The target is the cold shock-like protein CspC of Escherichia coli: AKIKGQVKWFNESKGFGFITPADGSKDVFVHFSAIQGNGFKTLAEGQNVEFEIQDGQKGPAAVNVTAI

The starting binder is an antibody Fv: VH: EVTLKESGPALVKPTQTLTLTCTFSGFSLLDDDDGGGWIRQPPGKALEWLANIYYFDFKLYNPSLKNRLTISKDTSKNQVVLTMTNMDPVDTATYYCARIRDRVFDVWGQGTMVTVSS VL: DIQMTQSPSSLSASVGDRVTITCLASEDIDKFLAWYQQKPGKAPKLLIYAASSLQSGVPSRFSGSGSGTDYTLTISSLQPEDFATYYCQQYASEPYTFGGGTKVEIK

Predicted structure:
């Protein structure tokens, strides 16, 4: 199920950052390739998003990230 | 020093499936900034991007070829693997693998020539 | 798909000349552009990323500039080892397309 959150920060040149989930759970890594949509795959600090969490070796990561 | 080496068949017949393996040396595919990609170059022609694989197995494919391509990685062997189905003579090209850093291809393998003919 | 138009397709220049190669994108690519050098029989080598950032180990005579749809690679003083084919590539949106290449010959 999709979770809501806000982009904490995103480094456009490296293509990754972190999302703060709205439910208070810990910040989640996001890679640009997980962003859905056409055009530039980037996020802005404070942007509202929906996403799913996938567990990984370096902690949870966001997948299927969409702007809301 | 990071080096990449492509391996696979030099000759395939039309309709066969091509499998290419890229082996990384001097670099681990477990790093979260880095990934691998595949690019091809038909003889005397421009480069064409095929597919990328990133951290957490995020994948991107050239949309014109997406139904024919599968990219994967085997971190235990430090390898990235490309599979391309239904090969045709127009797919004859040198196939390169490359490391992805900062969203660009910063280190390339030497390439492997794949010829598709009867 | 974003089309990348490189010009010229080839050029000849003398050692010491300033060489300029242009790359035109069919859509705004917001500086998500790389330049590669390819010598005959060899793999491409990354020169410039993010339109203007010089890759480590690349001589400072290479520089990149541009924004929006118009991008330029400049070689300030052409050296004998610079004869090669140069490719631009956008990485703003898939497919990540390359330009047709510019062959630089030294006379």
């Amino acid at each position: 199920a999709k979770i809501k959150g806000q982009v904490k920060w995103f480094n456009e040149s490296k293509g990754f950052g972190f999302i703060t989930p709205a439910d208070g759970s810990k910040d989640v890594f996001v890679h640009f390739s997980a962003i859905q949509g056409n055009g530039f795959k980037t996020l802005a600090e404070g942007q509202n998003v929906e996403f799913e969490i996938q567990d990984g070796q370096k902690g949870p990561a966001a997948v299927n990230v969409t702007a809301i | 020093e990071v080096t990449l080496k492509e391996s696979g068949p030099a000759l395939v017949k039309p309709t066969q499936t091509l499998t290419l393996t890229c082996t990384f040396s001097g670099f681990s595919l477990l790093d979260d900034d880095d990934g691998g990609g595949w690019i091809r170059q038909p003889p005397g022609k421009a480069l064409e991007w095929l597919a990328n694989i990133y951290y957490f197995d995020f994948k991107l494919y050239n949309p014109s070829l997406k139904n024919r391509l599968t990219i994967s990685k085997d971190t235990s062997k430090n390898q990235v693997v490309l599979t391309m189905t239904n090969m045709d003579p127009v797919d004859t090209a040198t196939y390169y693998c490359a490391r992805i850093r900062d969203r660009v291809f910063d280190v390339w393998g030497q390439g492997t020539m794949v010829t598709v003919s009867s | 798909d974003i089309q990348m138009t490189q010009s010229p397709s080839s050029l000849s220049a003398s050692v010491g000349d300033r060489v300029t190669i242009t790359c035109l994108a069919s859509e705004d690519i917001d500086k998500f552009l790389a330049w590669y050098q390819q010598k005959p029989g060899k793999a491409p080598k990354l020169l410039i990323y993010a339109a203007s950032s010089l890759q480590s180990g690349v001589p400072s005579r290479f520089s990149g500039s541009g924004s929006g749809t118009d991008y330029t690679l400049t070689i300030s003083s052409l050296q004998p080892e610079d004869f090669a084919t140069y490719y631009c590539q956008q990485y703003a949106s898939e497919p990540y397309t390359f330009g047709g290449g510019t062959k630089v010959e030294i006379k």

Numbering runs sequentially along each chain. Binder residues carry VH or VL, and unprefixed residues are the target's. All structures and binding effects are computed rather than measured, with a model's score ranking the mutants.

The site combines aromatic side chains (F16, F29, H31, F32, F40) with lysines (K14, K41, K58). At the start, CDR-H2 lies against F29, H31 and F32, and VL covers F40. VH D102, VL E94 and VH D32 form salt bridges with K14, K41 and K58, respectively.

What follows from VH L30T with VL Y96M? The leucine only grazes Q57 and K58, as the tyrosine does target F32.

Prediction: The mutant is about level by the score, so the starting design remains the incumbent. VH T30 has no steady contact, and VL M96 stays marginal. The pose shifts, and a new salt bridge from VH D31 to K58 may offset packing lost at target F32 and F40.

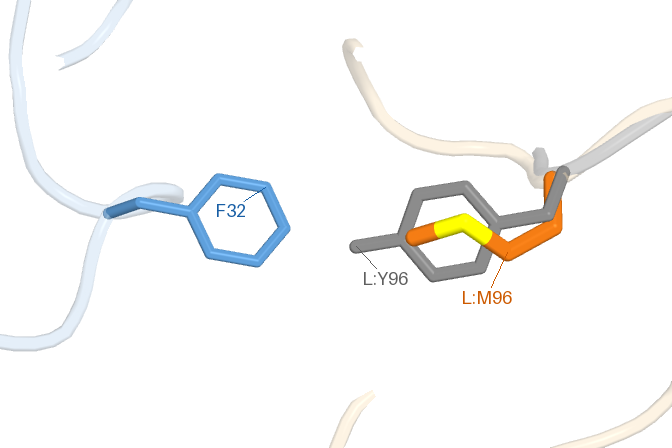
VL Y96M beside target F32, with the old binder laid onto the new pose, the old side chain gray, the new orange and the target blue. In every panel, a dashed line is a polar contact in that particular model; the text follows the consensus of the predictions, so the two can differ.

How about VH F56L with VL A92Y? The phenylalanine, in CDR-H2, rests on Q54, G56 and A61, and the CDR-L3 alanine on F40.

Prediction: This mutant is superior by the score and becomes the incumbent. VH L56 keeps only A61, VL Y92 meets F40, and VH D34 gains a hydrogen bond to H31. A ring plausibly covers F40 better than a methyl group, though neither substitution is tested alone.

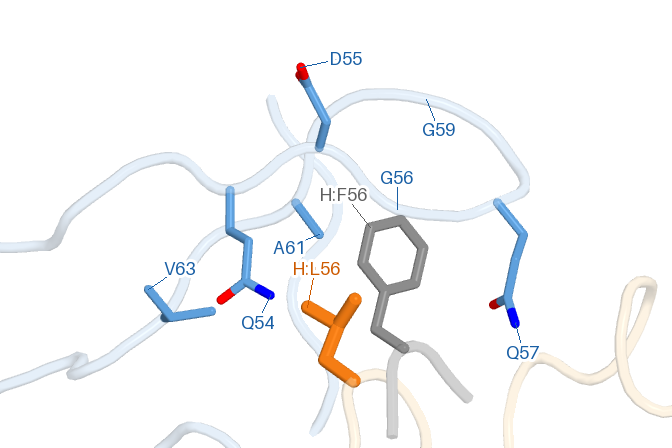
VH F56L among target residues including Q54, G56 and A61.

Suppose we combine VH D34I, VH D102G and VL Y96L? The first aspartate hydrogen-bonds to H31, the second pairs with K14, and the tyrosine skims target F32.

Prediction: The score hardly separates the two designs, and the incumbent stays. Both polar contacts vanish, and VL L96 has no steady partner. In the shifted pose, VH D32 settles on F16 and F29 and VH L30 on K58, which may compensate.

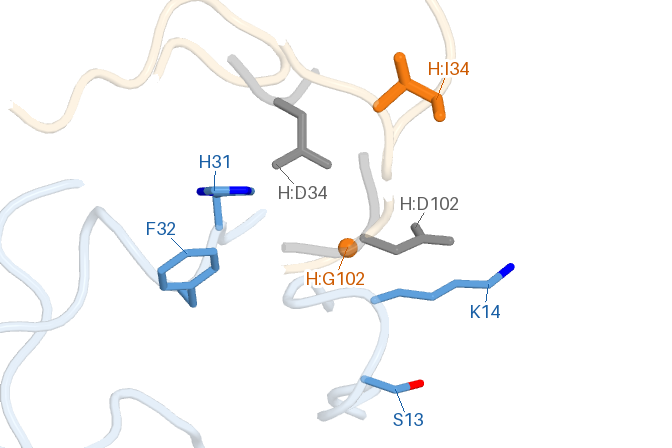
VH D102G and VH D34I with target S13, K14, H31 and F32.

What does VH Y55S do alone, replacing a CDR-H2 ring that lies against F29?

Prediction: It is superior by the score and is carried forward. Serine scarcely reaches F29, but the pose moves, bringing VH L56 and VH F58 onto that ring. Several polar contacts go, so the benefit probably comes from repacking the loop more than from serine itself.

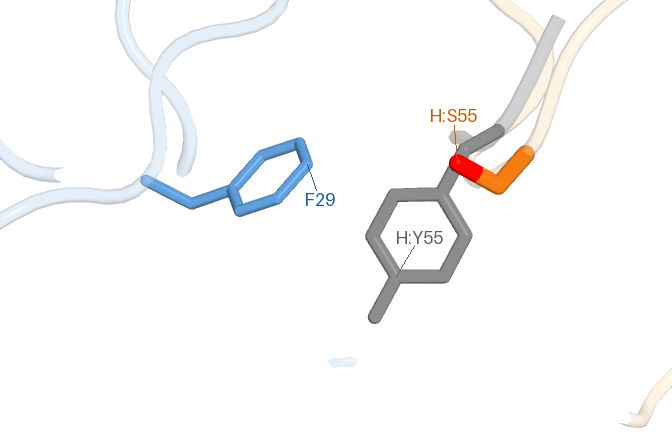
VH Y55S near target F29, with the old binder laid onto the new pose.

What if VH R103E comes with VL Y92Q? The CDR-H3 arginine hydrogen-bonds to the backbone of E12 and K41 and leans on target F32 and F40. The tyrosine covers G39 and F40.

Prediction: The mutant is far inferior by the score and is dropped. The model cannot place it reliably, so its contacts cannot be read. Glutamate cannot donate arginine's hydrogen bonds and glutamine lacks a ring, and either loss could matter.

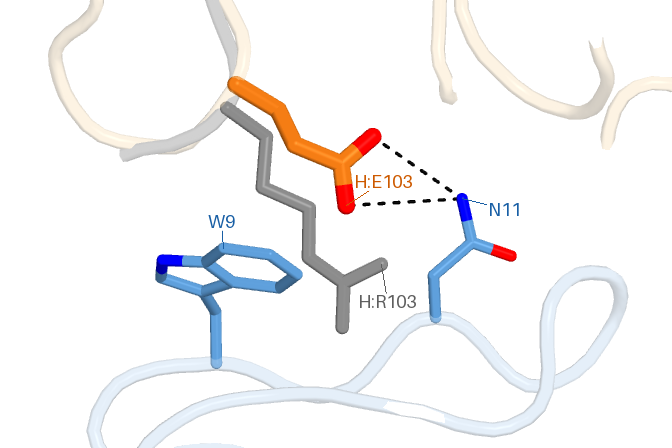
VH R103E with target W9 and N11, the old binder laid onto the new pose.

How does VH L60F fare, where the CDR-H2 leucine sits against target F32 and S33?

Prediction: It is inferior by the score, so leucine stays. Phenylalanine keeps only S33, and the pose shifts, taking VH L56 and VH F58 off F29. The ring seems to fit poorly here, and new CDR-H1 contacts with Q57 and K58 do not make up the difference.

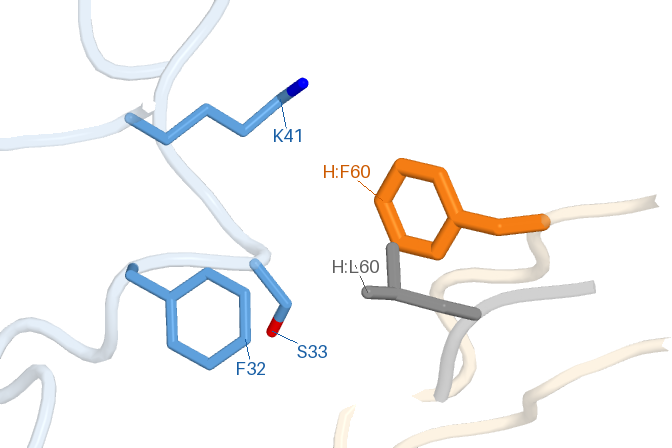
VH L60F with target F32, S33 and K41.

What of VH L30D, VH S55Y and VL F32K together? The leucine brushes K58, the serine brushes F29, and the CDR-L1 phenylalanine lies on F40.

Prediction: Superior by the score, this mutant takes over as incumbent. VH D30 has no steady contact, while VL K32 still rests on F40, where its charge may suit nearby E12. VH Y55 regains F29 without displacing VH L56 or VH F58, suggesting that tyrosine is compatible with the repacked loop. The credit cannot be divided among the three.

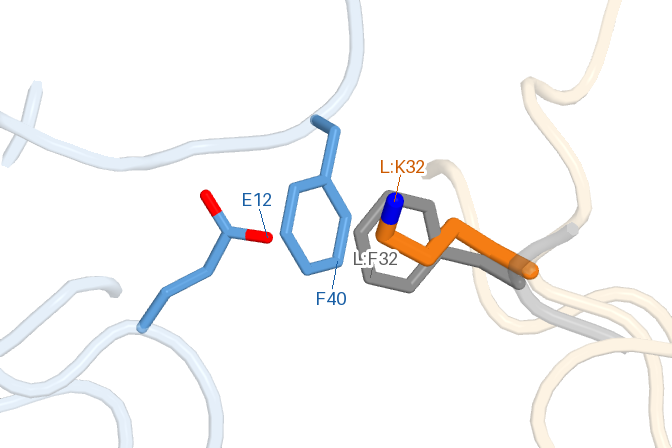
VL F32K with target E12 and F40.

Where do VH Y55M, VH K59N and VH D102S lead? The tyrosine contacts F29, the lysine just reaches S33, and the aspartate touches S13 and pairs with K14.

Prediction: The result is roughly a tie by the score, and nothing is adopted. VH M55 spans F16 and F29, VH N59 stays peripheral, and VH S102 keeps S13. The bridges from VH D102 and VH D33 to K14 go, perhaps balanced by wider packing and less repulsion between VH R101 and K14.

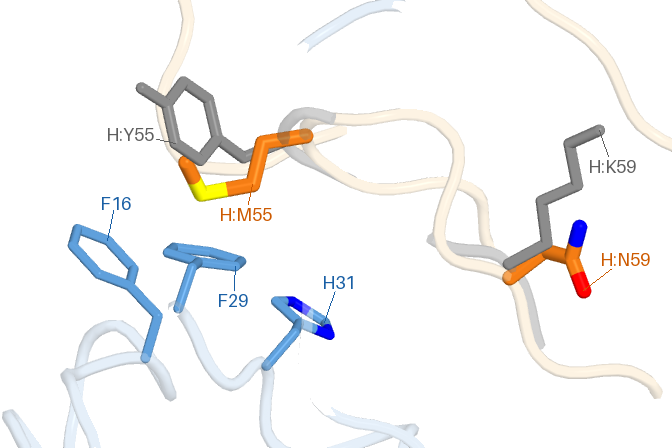
VH Y55M and VH K59N with target F16, F29 and H31.

What comes of VH Y54F with VH F58S, both in CDR-H2? The tyrosine lies against target H31 and F32, and the phenylalanine against F29, H31 and A61.

Prediction: By the score the pair is far inferior, and the incumbent holds. VH F54 keeps both partners and adds S33, whereas VH S58 trades its packing for a hydrogen bond to S33. VH L56 also leaves F29 and K58. The missing ring at VH 58 is the likelier cause, though it is not isolated.

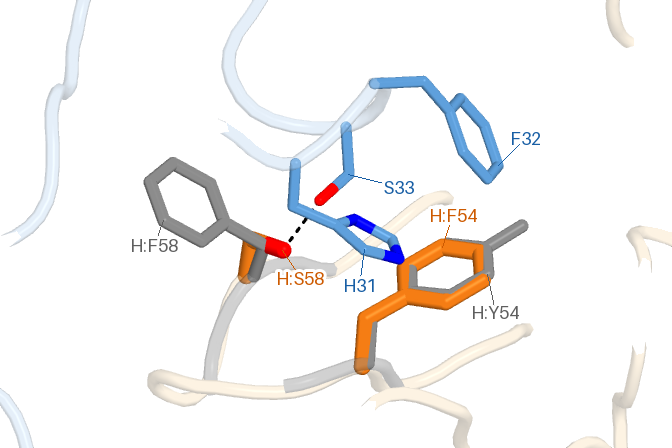
VH F58S and VH Y54F with target H31, F32 and S33, the old binder laid onto the new pose.

And VH D102G by itself, at the CDR-H3 aspartate that meets S13 and pairs with K14?

Prediction: This mutant is inferior by the score and is set aside. Glycine barely reaches S13 and cannot pair with K14, and VH F58 loses A61. The aspartate therefore seems useful, and companion substitutions may have masked its loss earlier.

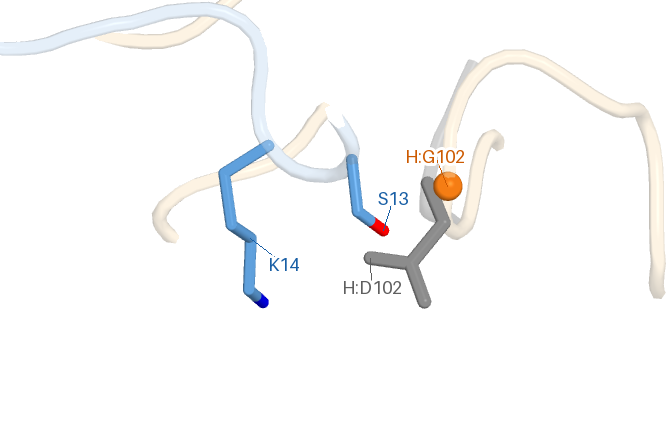
VH D102G with target S13 and K14.

What happens with VH D102T and VL E94W? The aspartate again engages S13 and K14, while the CDR-L3 glutamate forms a salt bridge with K41.

Prediction: The combination is far inferior by the score, and neither substitution is kept. VH T102 only skims S13, VL W94 hardly meets K41, and VH L56 and VH F58 come off F29. Losing both charge pairs may unsettle the central packing, but each substitution's share is unknown.

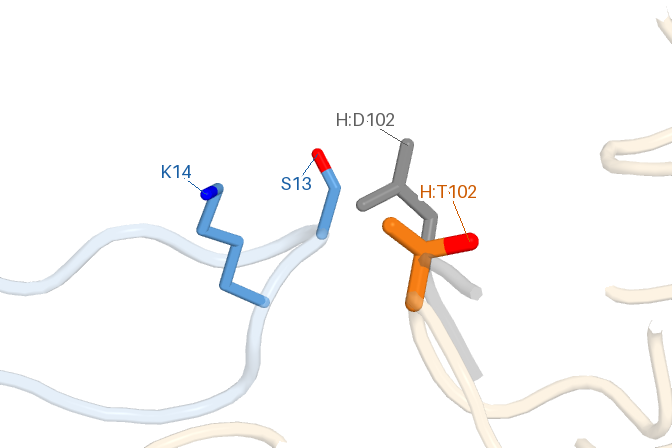
VH D102T with target S13 and K14.

How do VH D32P and VL S53T compare with the incumbent? Neither the CDR-H1 aspartate nor the CDR-L2 serine has a steady target partner there.

Prediction: The mutant is superior by the score, and both substitutions are carried forward. VH P32 lies on F16 and F29, while VH D33 gives up F16 and VL T53 makes no lasting contact. Proline's nonpolar ring plausibly suits this aromatic patch and may stiffen the loop, although a contribution from the threonine cannot be excluded.

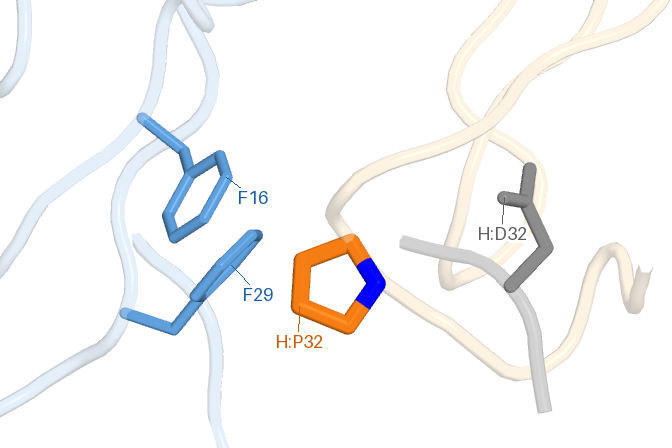
VH D32P with target F16 and F29, the old binder laid onto the new pose.

What about VH F58L, VH R103N and VL Y92L? The phenylalanine now touches F29, H31, A34, A61 and V63. The arginine engages the backbone of E12 and K41 and the rings of target F32 and F40, and the tyrosine covers G39 and F40.

Prediction: Far inferior by the score, this mutant is discarded. VH L58 retains only F29 and H31, while VL L92 keeps its partners. VH N103 hydrogen-bonds to the backbone of E12 and S13 but leaves both rings. The bridges from VH D102 to K14 and VL K32 to E12 also go. The smaller side chains probably fill the site less well, though none can be blamed alone.

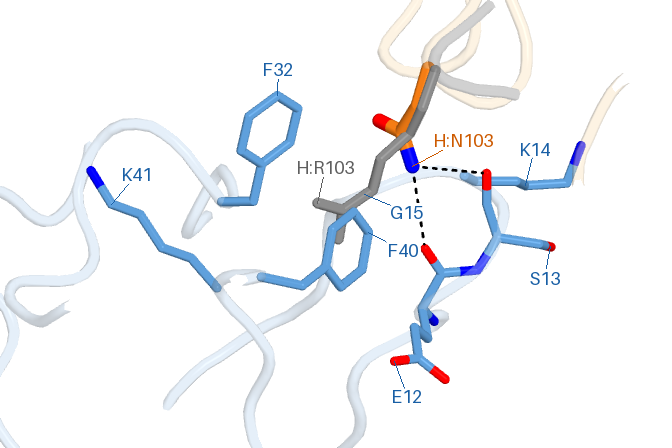
VH R103N among target residues including E12, S13, F32, F40 and K41.

What results from VH Y54V with VH D102Q? The tyrosine rests on target H31 and F32, and the aspartate pairs with K14.

Prediction: The incumbent stays, as this pair is far inferior by the score. VH V54 reaches only H31, and neutral VH Q102 merely brushes S13 and K14. Reduced aromatic packing may compound the lost salt bridge.

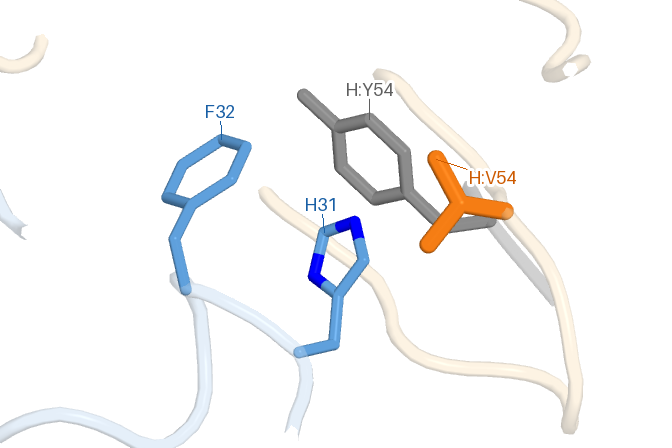
VH Y54V with target H31 and F32.

The overall best design carries VH L30D, D32P and F56L with VL F32K, S53T and A92Y. It is far superior to the start by the score, and its interface is modelled with confidence. Its sequence is: VH: EVTLKESGPALVKPTQTLTLTCTFSGFSLDDPDDGGGWIRQPPGKALEWLANIYYLDFKLYNPSLKNRLTISKDTSKNQVVLTMTNMDPVDTATYYCARIRDRVFDVWGQGTMVTVSS VL: DIQMTQSPSSLSASVGDRVTITCLASEDIDKKLAWYQQKPGKAPKLLIYAASTLQSGVPSRFSGSGSGTDYTLTISSLQPEDFATYYCQQYYSEPYTFGGGTKVEIK

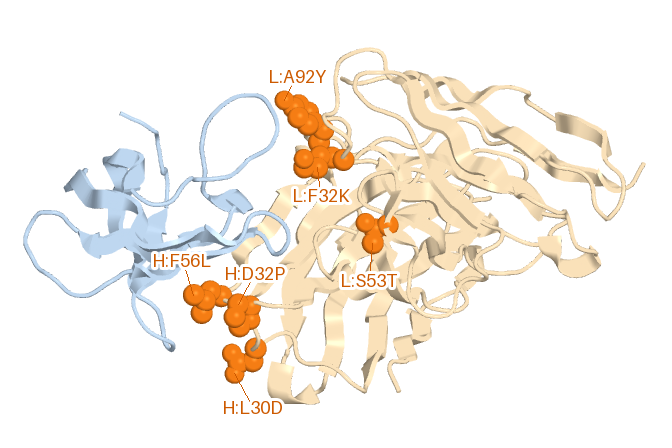
The final complex, with the target pale blue, the binder pale orange and side chains that differ from the start as orange spheres.

What, then, does CspC want from a binder? The predictions favor close packing over its aromatic patch: rings at VH 54 and VH 58 around H31, leucines at VH 56 and VH 60, proline at VH 32 against F16 and F29, and tyrosine at VL 92 on F40. VH 55 appears more tolerant. They also favor arginine at VH 103, which combines backbone hydrogen bonds with packing on target F32 and F40.

Around that core, the favored design has complementary charges: VH D102 and VH D33 for K14, VL E94 for K41, VH D30 for K58, and VL K32 for E12. The predictions argue against phenylalanine at VH 60 and against removing the acid at VH 102 without compensation. On the evidence of combined substitutions only, they also disfavor shrinking VH 54 or VH 58 and replacing VH R103, VL Y92 or VL E94.